# Substitutions in a minibinder against a Gossypium RNase H domain

The starting design is a 63-residue minibinder that lays its second and third helices against the target, an RNase H type-1 domain-containing protein from Gossypium.

Target sequence: MDTLVFHAKMRALLWGRAAFEECRFHERLWWFFPYKCCLSNSDSGGWCFPPHGWLKFNVSGIAFEGAWGGGGVLRDEDGIVRALFSGPFDVGDSESTKSGAIITALDIFIEIGWNGSVSLIIEIGSREVFSWILEKSRRHWLHQVIFADLEQRWSRVGELSFSVAEANGNEMEDSLAIAGMNRTCMFKAWW

Starting design: MSLRELLEELAQSDDEEIREGAQVLLDALDEAERNGSRSENLRREIAAFARQLARIREERRRQ

Predicted starting complex, target first:
């Protein structure tokens, strides 16, 4: 790596962090793509663009009054929608609904055939589920089947990272999940 | 044309994928409006996807 390019990237990373306190980013991603840092302090947004070479799949799983729905949107580095899902889940609790949304997103990404071609960020609205995925010591024993399903798909996706959506950063996905619980089957599409 | 008018037109498409996609977006828009959401970001995202559906419909008609 060119020494000048290295110092320029480090300087941009430090500036981005100082200027945007609530900007969520993975330092590894920042190392390569510092100009894509989001502004998480926006009242209307909080959704951050993925860096070059990555796609971001925002997902939502919502349980309400005995219905369970999932929604998700895959976007590229320019924010263009590349895939979408919305539909019901046949599950019995909120945690299974949220993990089901993640599984659905991973299955779509694999079915498209982009696994191995581009890297993927799954962005979720639940800090608790995020902690389960990254901190194995926090996993409840009743959820071991869910984590086995995640890890199986994780091995097939290639480079995968998780993040937690900021306030309002998952609005469309939440709306798709709520609308989805009233559908008869899961709608999935990609382009 | 308004976003809702565009989605309603797409929901009449002979193409099942376009029709169902437009209906999903209409349902999402209705849920957002029922909950009092005023997010321009949400409406912009729905509009962007609706325009993508419209473009796909046009491309499929040419084939």

The binder's second helix runs from the target's Ala189 and Phe187 toward its Ser175 and Ile178. The third covers the target's Met172, Val81 and Trp191, and the loop between them reaches target Glu171. Salt bridges join binder Glu20 to target Arg183 and binder Glu45 to target Arg75.

Every structure, gain, loss and tie described here is a computational estimate, not a measurement. Each variant is compared with the working design, the best so far, and all substitutions are in the binder.

## Glu17Gln and Ala28Ser

Problem: What do glutamine in place of Glu17 and serine in place of Ala28 do to the second helix?

Solution: The pair is computed to be favorable, and this variant becomes the working design. Gln17 keeps the contact with target Ala189 and adds Trp191. Ser28 still rests on target Ser175, now with a backbone hydrogen bond, and binder Asn41 gains a hydrogen bond to target Glu171. Either substitution could be responsible.

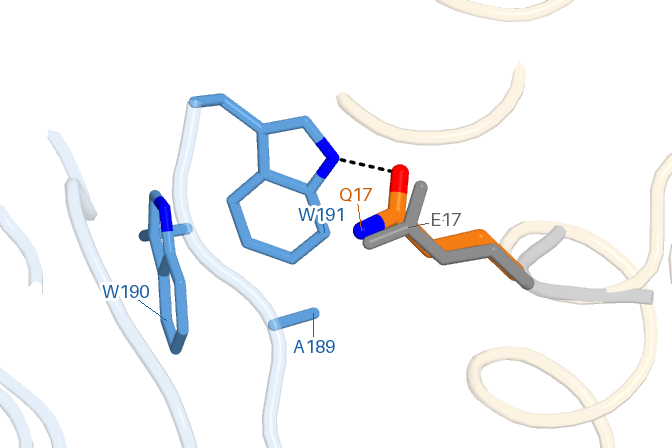
Glutamine in place of Glu17 near Ala189, Trp190 and Trp191, with the old side chain gray, the new one orange and target residues blue. Only one of the repeated predictions is pictured each time, with dashes for its possible hydrogen bonds; the discussion ignores those that don't recur across predictions.

## Asn35Arg

Problem: What about arginine in place of Asn35, on the same helix?

Solution: The modelled interaction is essentially unchanged, so the working design stays. Asparagine has no steady target contact and arginine only grazes target Ile178, probably too little to matter.

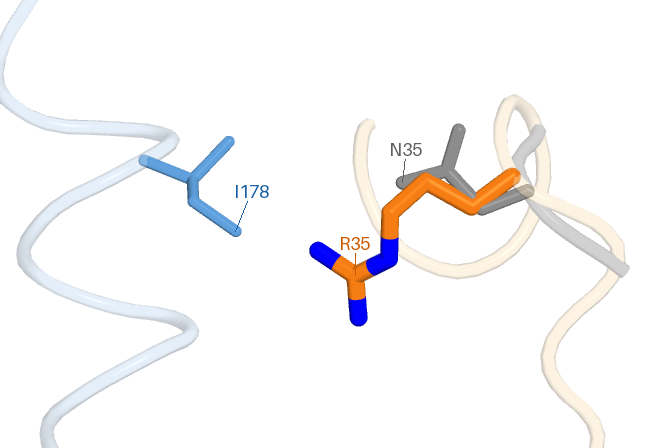
Arginine in place of Asn35, near target Ile178.

## Glu45Tyr and Ile46Asp

Problem: How does the third helix take tyrosine in place of Glu45 and aspartate in place of Ile46?

Solution: The modelled interaction gets much weaker. The salt bridge to target Arg75 disappears, both positions leave target Met172, and the binder adopts a different pose. Aspartate is probably a poor neighbor for a nonpolar methionine, though the tyrosine may share the blame.

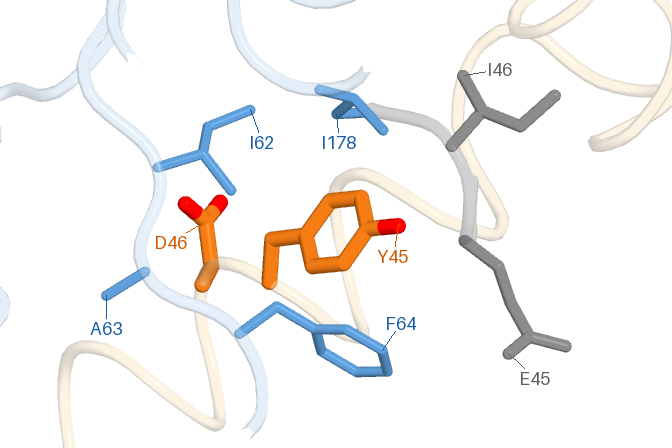
Tyr45 and Asp46, with the old binder laid onto the new pose beside target Ile62, Ala63, Phe64 and Ile178.

## Ser28Asp, Ser37Gly and Ile56Met

Problem: What follows from aspartate in place of Ser28, glycine in place of Ser37 and methionine in place of Ile56?

Solution: The set is computed to be strongly unfavorable, and no reliable pose emerges. In the working design, these positions meet the target's Ser175, Glu171 (faintly) and Trp191, respectively. Burying a charge at 28 is one possible cause.

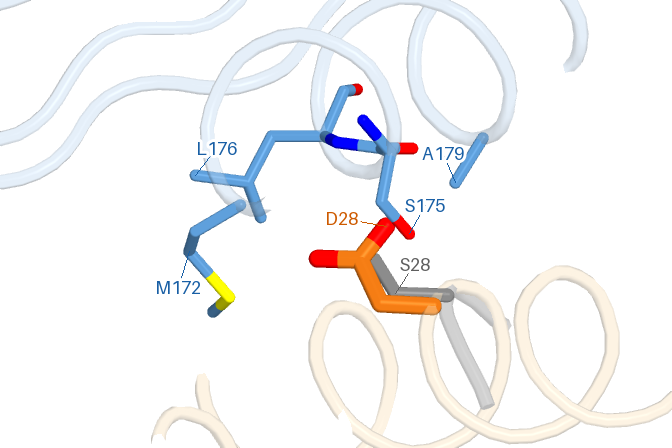
Asp28, with the variant laid onto the earlier pose beside target Met172, Ser175, Leu176 and Ala179.

## Asn41Tyr and Ile56Tyr

Problem: How does the third helix fare with tyrosine in place of both Asn41 and Ile56?

Solution: The modelled interaction becomes far weaker. Tyr41 trades a hydrogen bond to target Glu171 for packing against Trp47, Gly169 and Glu171, while Tyr56 stays on target Trp191. The lost bond or the added bulk may outweigh the broader contact.

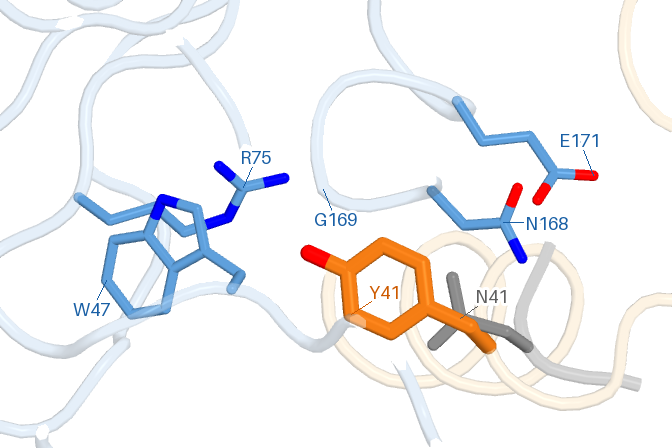
Tyrosine in place of Asn41, among target Trp47, Arg75, Asn168, Gly169 and Glu171.

## Glu45Leu

Problem: What happens with just leucine in place of Glu45?

Solution: This substitution is computed to be unfavorable. Leucine still lies against target Met172 but cannot form the salt bridge to Arg75. Since nothing else is substituted, this suggests that position 45 needs a polar tip.

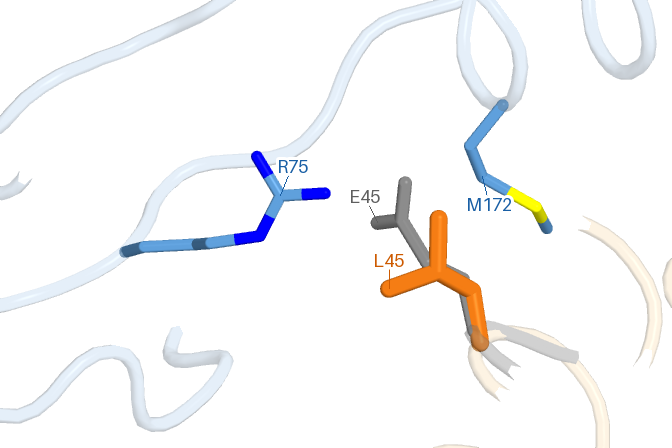
Leucine in place of Glu45, beside target Arg75 and Met172.

## Glu31Arg, Ser39Ala and Arg60Ile

Problem: What comes of arginine in place of Glu31, alanine in place of Ser39 and isoleucine in place of Arg60?

Solution: Together they make the modelled interaction much weaker. Arg31 stays on target Ile178, but Ala39 lacks the hydroxyl that bonds to target Glu171, and Ile60 loses a faint contact with target Trp191. The pose shifts, and despite some new contacts, binder Gln52 loses its hydrogen bond to the backbone of target Val81.

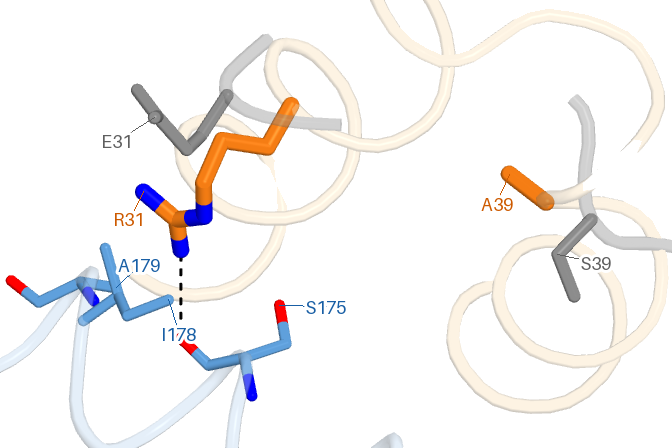
Arg31 and Ala39, with the old binder laid onto the new pose beside target Ser175, Ile178 and Ala179.

## Ser28Trp and Arg60Asp

Problem: What is the effect of tryptophan in place of Ser28 with aspartate in place of Arg60?

Solution: The combination is computed to be highly unfavorable. Trp28 packs against the target's Met172, Ser175 and Leu176 and makes hydrogen bonds, while Asp60 has no lasting contact. However, the pose shifts, separating binder Gln17 from target Ala189 and binder Ser39 from target Glu171. The large ring may pry the partners out of register.

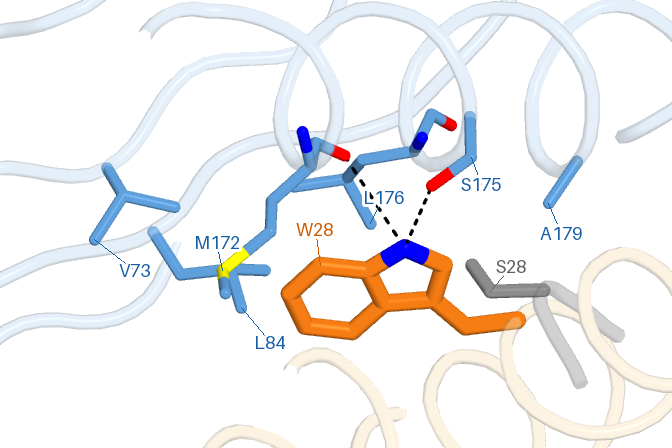
Tryptophan in place of Ser28, with target residues including Met172, Ser175 and Leu176.

## Glu31Asp and Ser39Leu

Problem: How do aspartate in place of Glu31 and leucine in place of Ser39 compare?

Solution: The modelled interaction weakens sharply. The shorter Asp31 hardly reaches target Ile178, and Leu39 cannot replace the hydrogen bond to target Glu171. Binder Asn41 and Leu42 also release Glu171, suggesting that these neighboring contacts support one another.

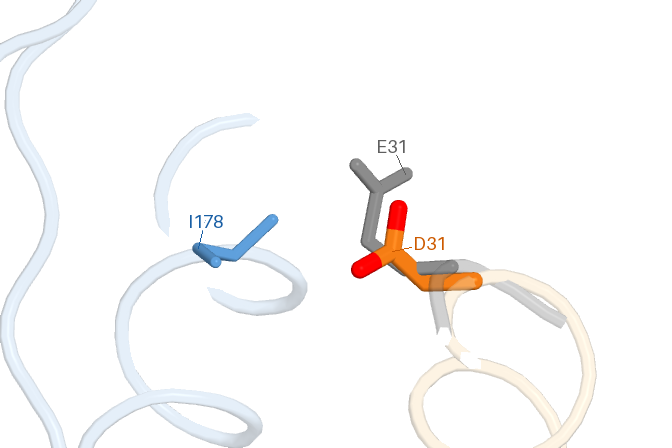
Aspartate in place of Glu31, near target Ile178.

## Leu25Arg and Ser39Lys

Problem: What do arginine in place of Leu25 and lysine in place of Ser39 bring?

Solution: They are computed to be very unfavorable, leaving no trustworthy pose. Leu25 only brushes target Met172, but arginine there may disrupt nonpolar packing. Lysine could in principle pair with target Glu171, as Ser39 does, yet nothing shows that it can here.

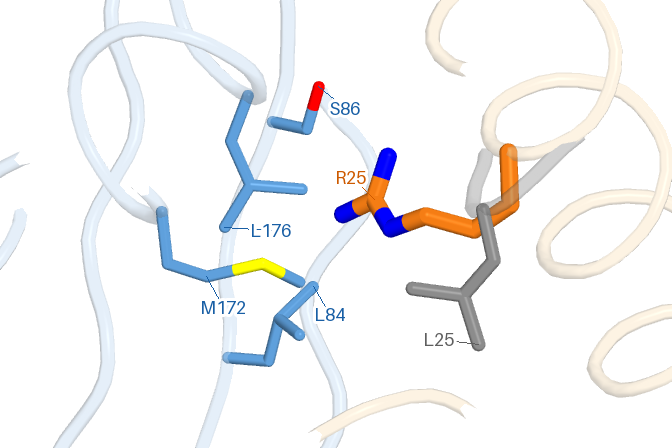
Arg25, with the variant laid onto the earlier pose beside target Leu84, Ser86, Met172 and Leu176.

## Leu42Glu and Arg60Lys

Problem: How does the design respond to glutamate in place of Leu42 and lysine in place of Arg60?

Solution: Its modelled interaction gets far weaker. Leu42 covers the target's Glu171, Met172 and Ser175. Glu42 gains a hydrogen bond to Ser175 but puts negative charge beside Glu171, which may explain why binder Asn41 lets go of that residue. Lys60 also loses the light touch on target Trp191.

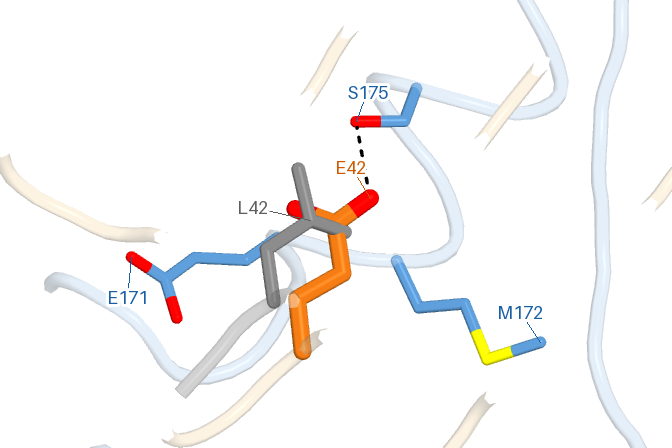
Glutamate in place of Leu42, against target Glu171, Met172 and Ser175.

## Gln12Arg, Asn35Arg and Glu45Gln

Problem: What results from arginine in place of both Gln12 and Asn35, with glutamine in place of Glu45?

Solution: The modelled interaction gets stronger, and all three enter the working design. Arg12, in the first helix, has no steady target contact, and Arg35, neutral on its own, skims target Ile178. Gln45 stays on target Met172 and exchanges the Arg75 salt bridge for a hydrogen bond. It may help by removing a charge that lies near target Glu173 in the starting design, but its effect is not isolated.

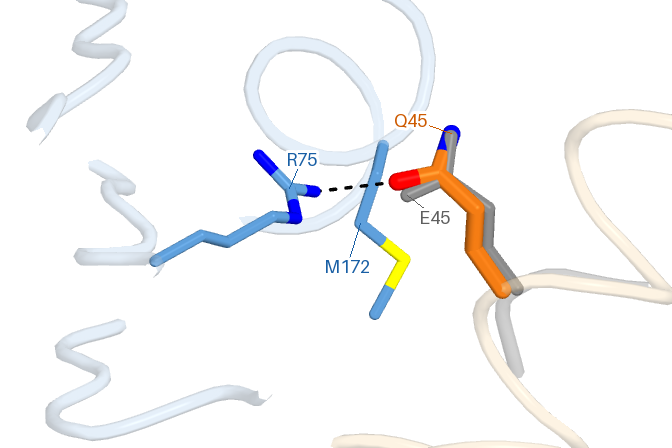
Glutamine in place of Glu45, beside target Arg75 and Met172.

## Glu20Asp, Leu42Phe and Leu53Asn

Problem: Where do aspartate in place of Glu20, phenylalanine in place of Leu42 and asparagine in place of Leu53 lead?

Solution: This variant is computed to be strongly unfavorable and has no dependable pose. Asp20 may fall short of target Arg183, Phe42 may crowd target Met172, and Asn53 puts a polar group near target Trp191. These possibilities cannot be separated.

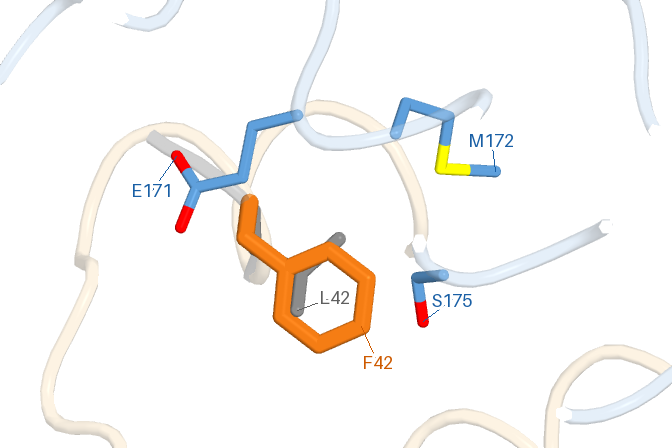
Phe42, with the variant laid onto the earlier pose beside target Glu171, Met172 and Ser175.

## Phe49Ile

Problem: What does isoleucine in place of Phe49 do to the third helix?

Solution: The substitution is computed to be favorable and joins the working design. Phenylalanine contacts the target's Val81, Leu84 and Trp191, whereas isoleucine contacts Val81 and Met172. The smaller, branched side chain presumably fits this nonpolar patch better.

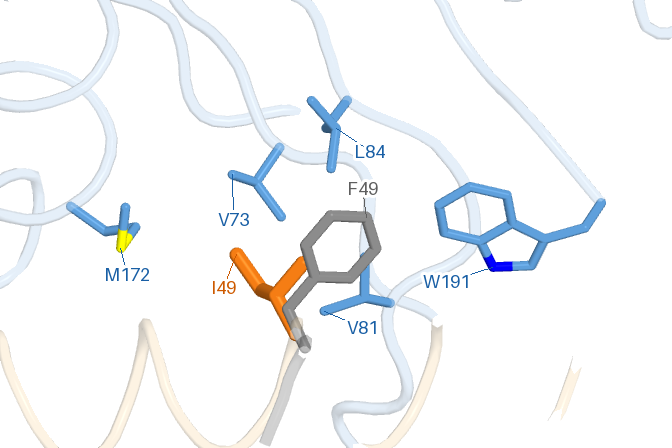
Isoleucine in place of Phe49, among target Val73, Val81, Leu84, Met172 and Trp191.

## Glu20Arg

Problem: What if the second helix carries arginine in place of Glu20?

Solution: The modelled interaction gets weaker. Position 20 gives up its salt bridge to target Arg183 and its packing on Phe187 for a hydrogen bond to the backbone of Lys188. Binder Asp27 takes over the pairing with Arg183, apparently without making up the loss.

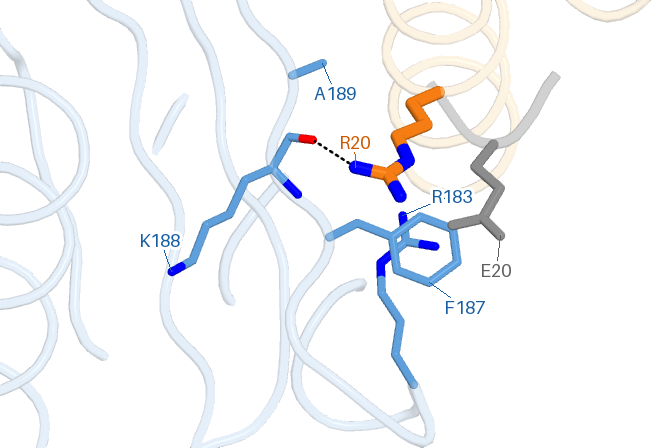
Arginine in place of Glu20, near target Arg183, Phe187, Lys188 and Ala189.

## Gln45Val and Arg60Phe

Problem: How do valine in place of Gln45 and phenylalanine in place of Arg60 turn out?

Solution: A much weaker modelled interaction results. Val45 keeps target Met172 but, like leucine, cannot bond to Arg75. Phe60 loses slight contacts with target Trp190 and Trp191. Hydrogen bonds from binder Asn41 and Gln52 also vanish, and new contacts elsewhere do not seem to compensate.

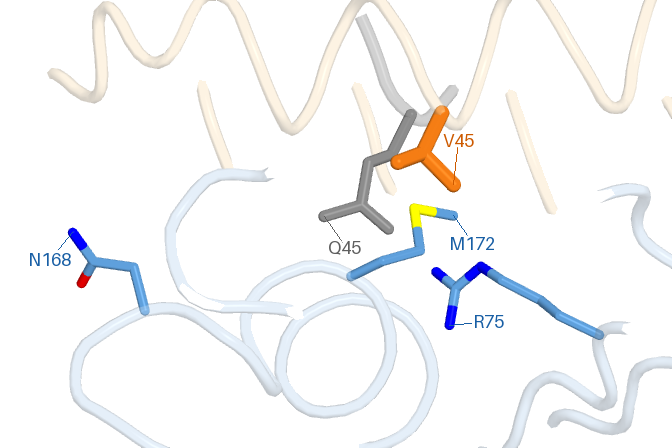
Valine in place of Gln45, near target Arg75, Asn168 and Met172.

## Asn41Arg, Leu42Ile and Arg60Glu

Problem: What happens with arginine in place of Asn41, isoleucine in place of Leu42 and glutamate in place of Arg60?

Solution: The trio is computed to be highly unfavorable. Arg41 makes a salt bridge to target Glu171, but Asn41's hydrogen bond to the backbone of target Asn168 is gone, as is binder Ser39's to Glu171. Ile42 loses target Met172 and Ser175, and Glu60 has no steady contact. One new charge pair seemingly cannot replace this network.

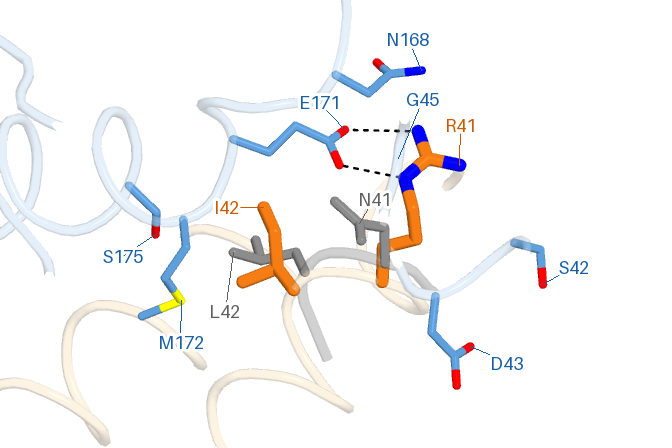
Arg41 and Ile42, with target residues including Asn168, Glu171, Met172 and Ser175.

## The resulting design

The best design carries Arg12, Gln17, Ser28, Arg35, Gln45 and Ile49. Its modelled interaction is far stronger than the starting design's, and its interface is predicted with confidence.

Final design: MSLRELLEELARSDDEQIREGAQVLLDSLDEAERRGSRSENLRRQIAAIARQLARIREERRRQ

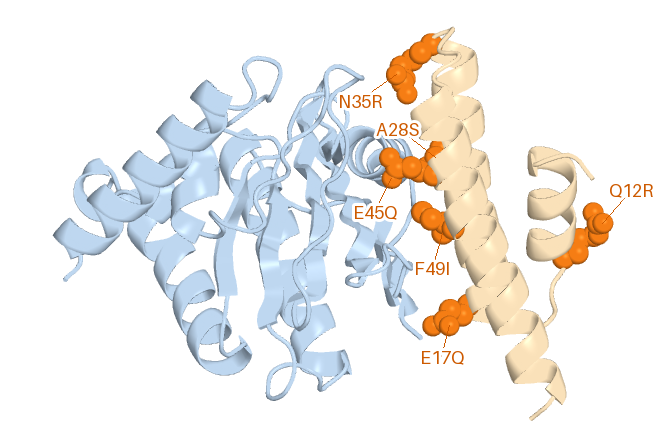
The final complex, with the target pale blue, the binder pale orange and side chains that differ from the start as orange spheres.

## What this target wants

The predictions favor nonpolar binder side chains of moderate size: Leu42, Ile46 and Ile49 around target Met172, Val24 on target Phe187, and Leu53 and Ile56 on target Trp191. Binder Gln17 and Glu31 add packing on target Ala189 and Ile178, respectively.

They also favor well-placed polar partners: glutamate at binder position 20 for target Arg183, glutamine at 45 for target Arg75, Ser39 and Asn41 for target Glu171, and Gln52 for the backbone of target Val81.

Single substitutions argue against a positive charge at 20 or a nonpolar side chain at 45, and for isoleucine over phenylalanine at 49. Combined substitutions warn, less directly, against bulk or charge at 28, acids at 42 or 46, and replacing Ser39, Asn41 or Arg60. In these models, extra contacts at one position are a poor trade when neighboring ones come undone.